The target is a DUF2059 domain-containing protein from an unclassified Lysobacter: MLQDIIKTGGAALLSIALSCPAWAAGAPPASQTAKAMASAYVADFKDMLRDQEDISPPERACIERIPDTAVLDAMQDVIAATLNPNELDQLERFYASPEGQRVFAIYRRWGDKENPPSDAELEEILPLIKSKTQTKLFDATSFQSLGSIKVMDAFYPVLARCSLSG

The starting design is a 76-residue minibinder: MYKGFKKDLEKLVKFLVELLKRMGVDVTEEEVRKKAYEVAFKAYEVIKDSGLTPNEIKAFLLVDARIQTIVYFRNR

This is the structural model for those sequences.
């Protein structure tokens, strides 16, 4: 029994390695900065689509199911191309911290009609909005830059599955 | 596509004026409108031929206008 499992395990390990070489071999995990920016990108898009009259209930439901990670890899690439190592480390420490996660959660609600931030909460997000390093990422994902096109191109196939692209 | 876009952008301008004032930024509706429309128009020139649907284009324009207008006035 244990010897058969060990022999089978060795063959299974080889198969797993062939099936997922880069991921199993230590592809770096997505940064907390990339996770935050990618989730905000998807949430902002959903927020702006929710009020549109021409979206059928099935299309709306499909859009609402789009995962927060839909543009994660593209966003990680844009961040790496935009920030130097010190800037990346600065934001990564922020987004990984409990304080940074709380501030970001408030930021995510700044357009929320049903649960808008209080005035005190708006004060808490000011350091994020005024951060020079964070502003570089906002600029890099603006449509005046190539970074936004790269993220949009990653998002486009996901939108097409909901029939929004035709 | 322009159907409903100006209406939605004007709603966004009023929202942004209120939000910026709550954040302690002294702005006028005219300033905010000028910037939001500038951002939206520049973004439209980039994505108008992208193959996106009109609703998708509108959503992206509004997101870009919201973010970049807030960042502009908070950091000027």
């Amino acid at each position: 029994m244990l010897q058969d499992i060990i022999k089978t395990g060795g063959a299974a390990l080889l198969s797993i390695a062939l099936s997922c070489p880069a991921w199993a071999a230590g592809a770096p995990p997505a940064s907390q900065t990339a996770k935050a920016m990618a989730s905000a990108y998807v949430a902002d898009f959903k927020d702006m689509l929710r009020d549109q009259e021409d979206i059928s209930p099935p299309e709306r439901a499909c859009i609402e199911r789009i995962p927060d990670t839909a543009v994660l890899d593209a966003m990680q690439d844009v961040i790496a191309a935009t920030l130097n190592p010190n800037e990346l480390d600065q934001l990564e420490r922020f987004y990984a911290s409990p304080e940074g996660q709380r501030v970001f959660a408030i930021y995510r609600r700044w357009g929320d009609k049903e649960n808008p931030p209080s005035d005190a909460e708006l004060e808490e997000i000011l350091p994020l909005i005024k951060s020079k390093t964070q502003t570089k990422l906002f600029d890099a994902t603006s449509f005046q830059s190539l970074g936004s096109i790269k993220v949009m191109d990653a998002f486009y196939p996901v939108l097409a599955r909901c029939s929004l692209s035709g | 596509m322009y159907k409903g876009f100006k209406k939605d952008l004007e709603k966004l301008v009023k929202f942004l004026v209120e939000l910026l004032k709550r954040m302690g930024v002294d702005v006028t509706e005219e300033e905010v409108r000028k910037k939001a429309y500038e951002v939206a128009f520049k973004a439209y020139e980039v994505i108008k031929d992208s193959g996106l649907t009109p609703n998708e284009i509108k959503a992206f324009l509004l997101v870009d206008a919201r973010i970049q207008t807030i960042v502009y006035f908070r950091n000027r």

The site is mostly helical. The target offers one hydrophobic surface around Phe45, Phe143 and Met152 and another around Trp110, Leu126 and Ile129, with acidic side chains at Asp44, Asp47 and Asp119. The binder lays its third helix across both surfaces, supported by its first and second. All structures and binding effects described here are computed predictions, not measurements.

If you mutate Met23 to Phe and Ile70 to Trp in this binder, predicted binding goes down sharply. In the parent sequence, meaning the best design so far, Met23 lies against target Leu122 and Leu126, and Ile70 against target Trp110 and Ile129. The variant cannot be placed reliably. Aromatic rings may crowd this surface, though either mutation could be responsible.

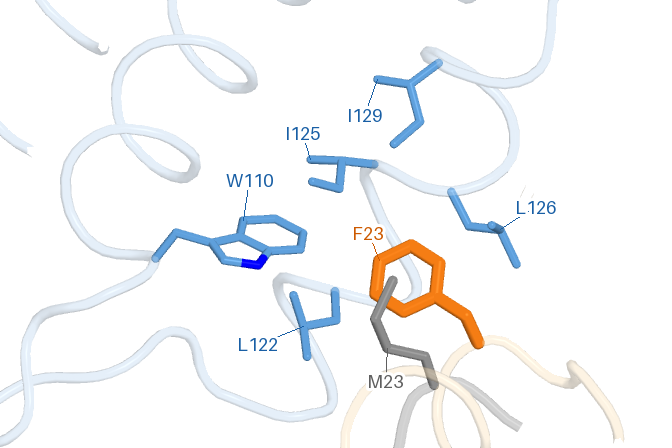
Binder Met23 to Phe, with the old side chain gray, the new one orange, and target residues including Leu122 and Leu126 blue. Here and below, any dashes link polar atoms that lie close in one sampled model; only those that persist from model to model count as bonds in the text.

For the variant with Lys42 to Met, Phe60 to Ile, Arg66 to Tyr and Ile67 to Val, predicted affinity falls far below the parent's, and no dependable complex emerges. Binder Phe60 normally sits among target Tyr41, Phe45, Phe143 and Phe155, while binder Arg66 forms salt bridges with target Asp44 and Asp47. Both look costly to lose, but their effects are entangled with the changes beside target Gln144 and Phe138.

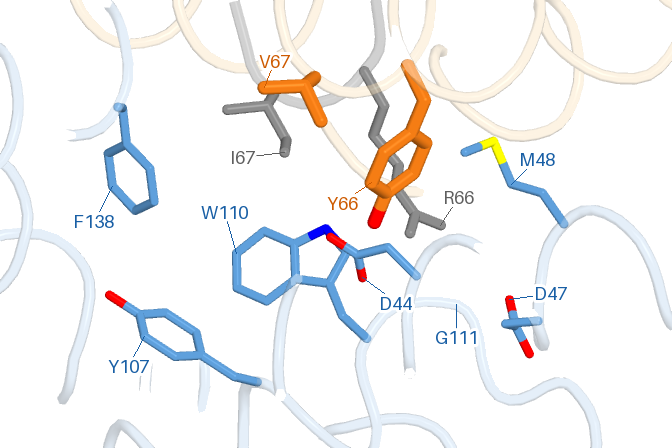
Binder Arg66 to Tyr and Ile67 to Val, with target Asp44, Asp47, Trp110 and Phe138.

The variant carrying Val46 to Leu and Gln68 to Phe loses much of its modelled affinity. In the parent, Val46 touches target Phe143 and Ile149, and Gln68 hydrogen-bonds to the backbone of target Phe138. Both replacements are larger, so crowding is plausible, although the variant's position is too uncertain to confirm it.

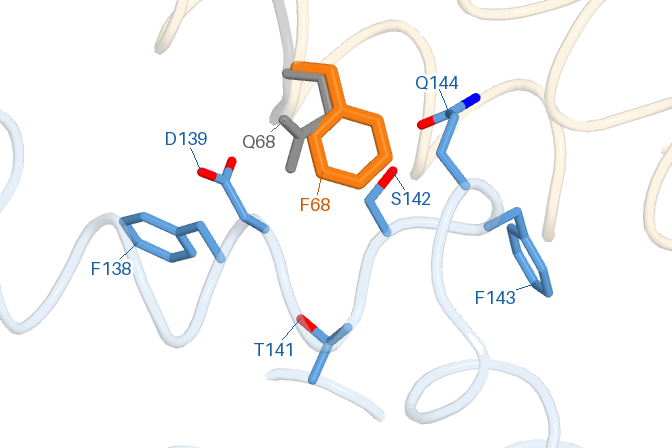
Binder Gln68 to Phe, laid onto the parent's pose, with target Phe138, Ser142 and Phe143.

Taken together, Val39 to Tyr, Asn55 to Glu, Val63 to Ile and Ile70 to Met are a large predicted setback. The original binder residues meet target Gln144 (only faintly), Gln52, Asp44 and Trp110, respectively. With no trustworthy arrangement for the variant, the contacts cannot tell us which mutation matters.

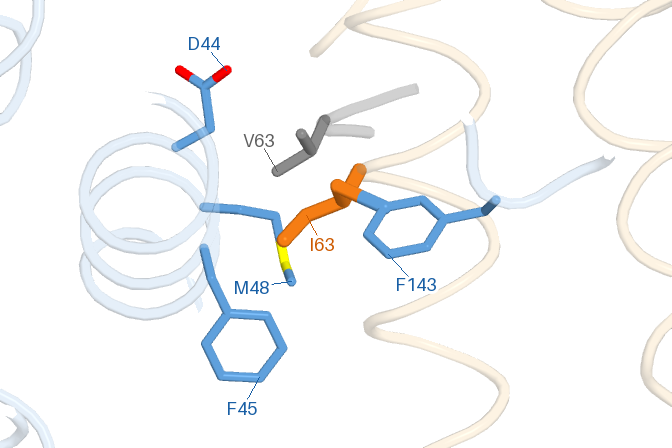
Binder Val63 to Ile, with target Asp44, Phe45, Met48 and Phe143.

If you change only Lys42 to Arg, computed binding drops steeply. The lysine, on the binder's second helix, rests against target Gln144, whereas the arginine variant has no well-defined placement. The charge is conserved, and this modest contact does not explain so large an effect.

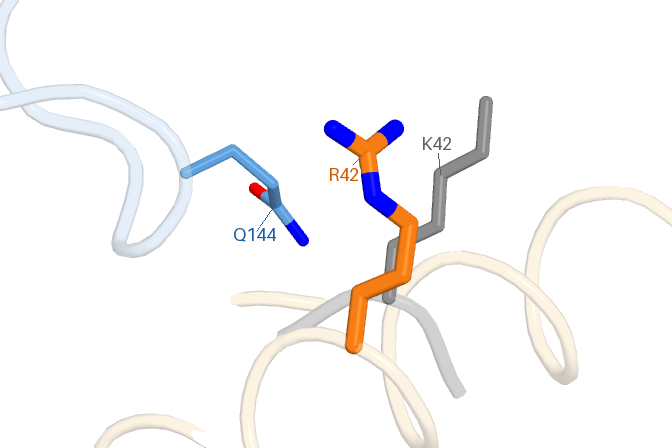
Binder Lys42 to Arg, beside target Gln144.

For the Val63 to Lys variant, expected affinity falls a long way. Binder Val63 sits against target Asp44 and Met48, so one might hope for a new salt bridge, but the complex becomes uncertain. Probably this spot, midway along the third helix, is too enclosed for a long, charged side chain.

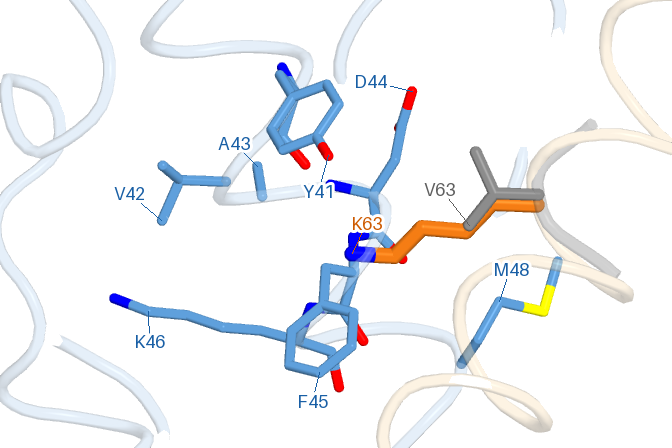
Binder Val63 to Lys, laid onto the parent's pose, with target Tyr41, Asp44, Phe45 and Met48.

The variant with Leu12 to Ile, Gly51 to Ile, Glu56 to Ile and Val63 to Thr loses a great deal of predicted affinity. Binder Ile12 now meets target Met48, and binder Ile56 reaches target Ser163. However, position 51 trades its backbone hydrogen bond to target Tyr156 for contact with Ala160, and binder Thr63 lets go of target Met48. Binder Ile47 and Leu52 also leave target Phe143 and Met152. These losses may outweigh the gains.

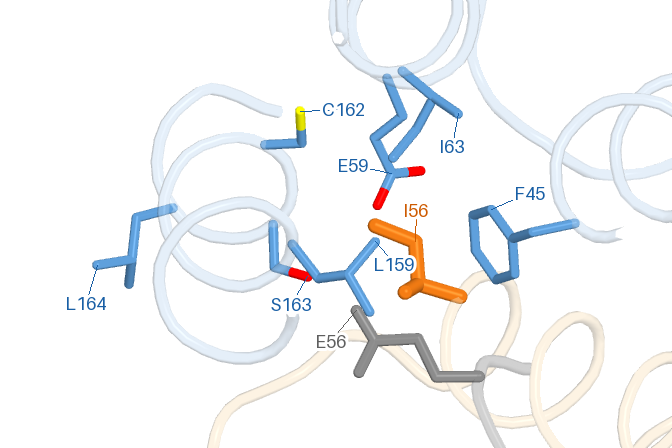
Binder Glu56 to Ile, with target Phe45, Glu59, Leu159 and Ser163.

The verdict on Ala43 to Tyr is a major computed setback. The alanine's methyl group, on the binder's second helix, directly meets target Phe143. The variant finds no convincing fit, which suggests that there is no room for another ring here.

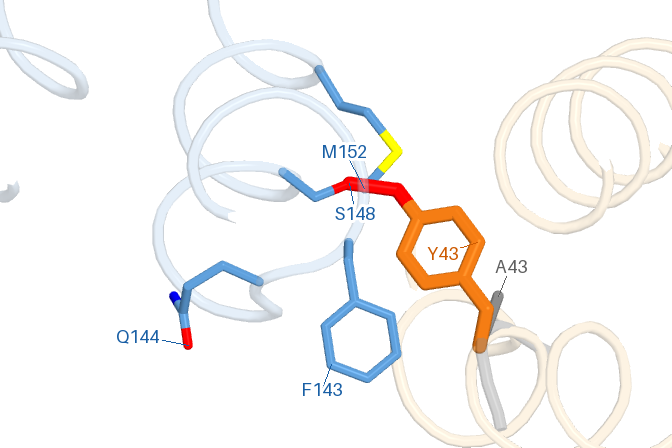
Binder Ala43 to Tyr, with target Phe143, Gln144, Ser148 and Met152.

If you mutate Ile70 to Val, predicted binding goes up. Valine, one carbon smaller, keeps the contact with target Trp110 and gives up Ile129. Elsewhere, binder Met23 shifts from target Leu122 to Ile125 and binder Glu56 reaches target Phe45, while binder Gly51 loses its hydrogen bond and binder Phe60 its contact with target Met152. The smaller residue may let the helix settle more comfortably, consistent with the poor results of the variants containing Trp or Met here. This becomes the parent sequence.

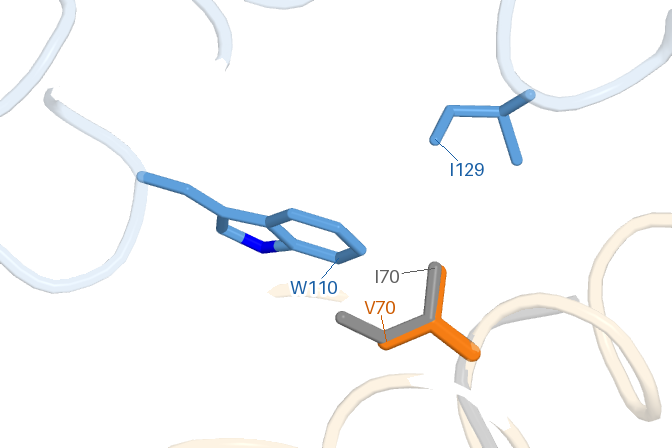
Binder Ile70 to Val, with target Trp110 and Ile129.

For the variant with Ile47 to Leu and Arg74 to Val, modelled affinity rises above the new parent's. Binder Arg74 lies on target Leu126, Ile129 and Lys130, its positive charge close to the lysine's. Valine keeps those neighbors without the repulsion, a likely benefit. Binder Leu47 stays on target Phe143 but leaves Met152, and its share of the effect cannot be separated. Both mutations are carried forward.

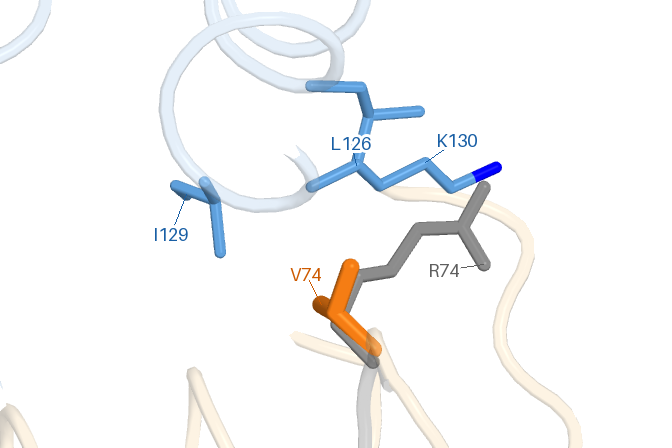
Binder Arg74 to Val, with target Leu126, Ile129 and Lys130.

The variant combining Gly51 to Phe and Gln68 to Thr roughly keeps its predicted affinity. In the binder's loop, Phe51 leans on target Tyr156, which the glycine only grazes. Binder Thr68, meanwhile, lacks glutamine's hydrogen bond to the backbone of target Phe138. Gain and loss may cancel, or both may be small. The parent sequence stays.

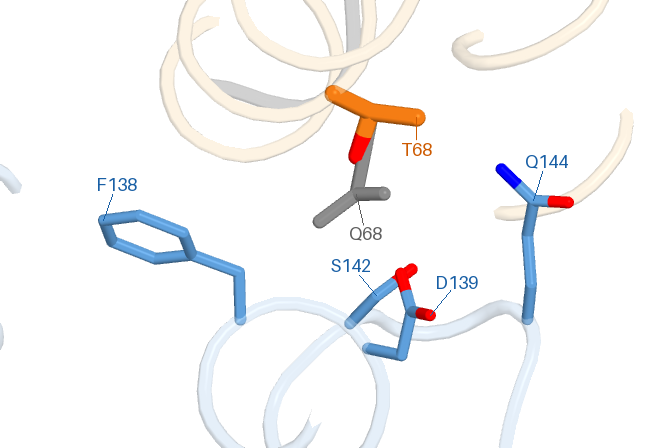
Binder Gln68 to Thr, with target Phe138, Asp139, Ser142 and Gln144.

Together, Arg22 to Lys and Asp64 to Asn amount to a severe predicted setback, leaving the complex unresolved. Binder Arg22 pairs with target Asp119 and hydrogen-bonds to the backbone of Pro117. Binder Asp64 hydrogen-bonds to target Ser142 and the backbone of Phe143. Lysine lacks arginine's spread of donors, and asparagine replaces an acceptor with a donor, so either could upset a precise polar fit.

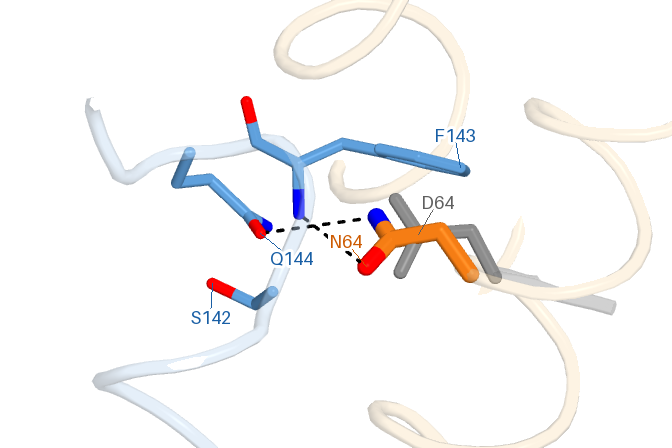
Binder Asp64 to Asn, with target Ser142, Phe143 and Gln144.

If you change Phe15 to Val, computed binding stays about where it is. This ring on the binder's first helix only brushes target Trp110 and Gly111, and valine makes no lasting contact. The ring apparently contributes little, and the mutation is not kept.

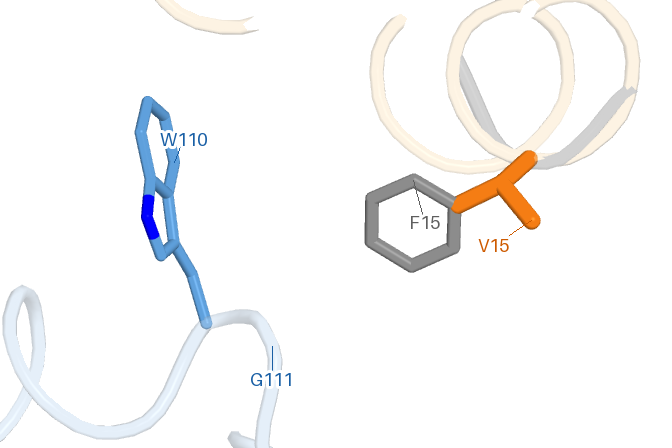
Binder Phe15 to Val, with target Trp110 and Gly111.

For the variant with Val39 to Ile, Lys42 to Asn, Leu47 to Val and Phe60 to Ile, predicted affinity falls. Binder Ile39 and Asn42 both engage target Gln144, the latter through a hydrogen bond, and binder Val47 still meets target Phe143. Binder Ile60, however, loses target Tyr41, Phe155 and Leu159 while picking up Met152. An underfilled aromatic pocket is a reasonable explanation, though no variant isolates it.

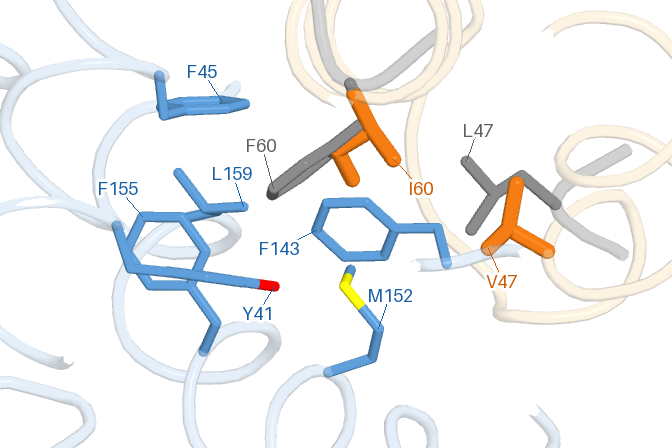
Binder Phe60 to Ile and Leu47 to Val, with target Tyr41, Phe45, Phe143, Met152 and Phe155.

The variant with Asn55 to Tyr, Val63 to Ala, Ile67 to Thr and Val74 to Leu gains modelled affinity. Binder Tyr55 keeps the backbone hydrogen bond to target Gln52. Binder Ala63 stays on target Asp44, binder Thr67 on target Phe138, and binder Leu74 on target Leu126 and Ile129. Each actually sheds a neighbor, while binder Val46 gains target Ile149. Smaller residues at 63 and 67 may seat the helix better, but the credit belongs to the group. All four mutations are kept.

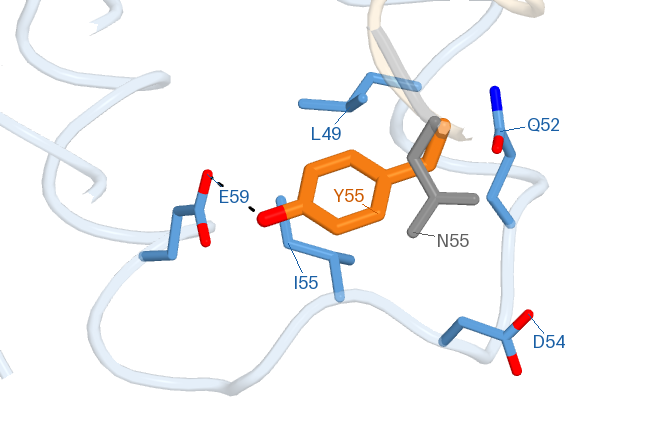
Binder Asn55 to Tyr, with target Leu49, Gln52, Ile55 and Glu59.

On its own, Arg66 to Tyr is a large predicted setback. The binder's arginine bridges to target Asp44 and Asp47 and lies against Met48 and Trp110. Tyrosine cannot complement those acids, and the variant has no reliable binding mode. This mutation could also account for the earlier drop in the combination that contains it.

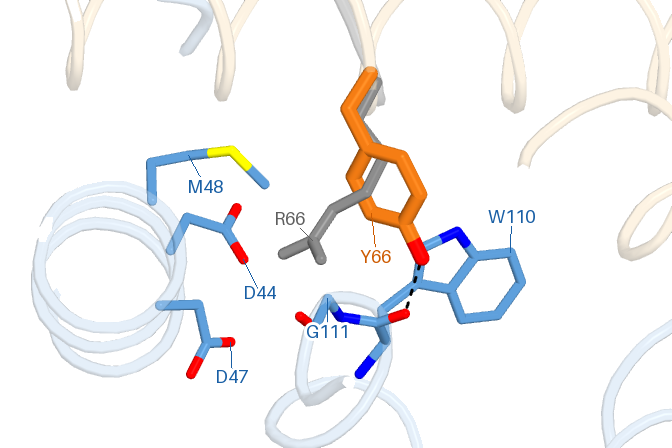
Binder Arg66 to Tyr, with target Asp44, Asp47, Met48 and Trp110.

The best design overall, predicted to bind far better than the start, carries Leu47, Tyr55, Ala63, Thr67, Val70 and Leu74: MYKGFKKDLEKLVKFLVELLKRMGVDVTEEEVRKKAYEVAFKAYEVLKDSGLTPYEIKAFLLADARTQTVVYFLNR

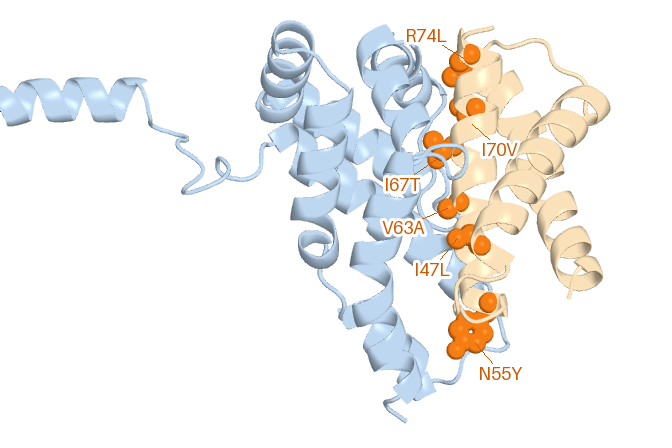
The whole final complex, with the target pale blue, the binder pale orange, and side chains that differ from the start as orange spheres.

The predictions favor a binder whose third helix carries most of the interface, with Arg66 facing target Asp44 and Asp47 and, on less direct evidence, Phe60 filling the aromatic pocket. They also favor keeping binder Arg22 and Asp64, tested only as a pair, for their polar contacts near target Asp119 and Ser142. At binder position 74, beside target Lys130, an uncharged aliphatic residue appears preferable to arginine, and leucine at binder position 47 suits target Phe143.

Between these anchors, the predictions favor compact side chains on the binder: alanine at 43, valine at 70 and probably alanine at 63. They argue against tyrosine at 43 or 66, lysine at 63 and added bulk toward target Trp110 and Ile129. Arginine in place of binder Lys42 is also disfavored, conservative as that mutation looks.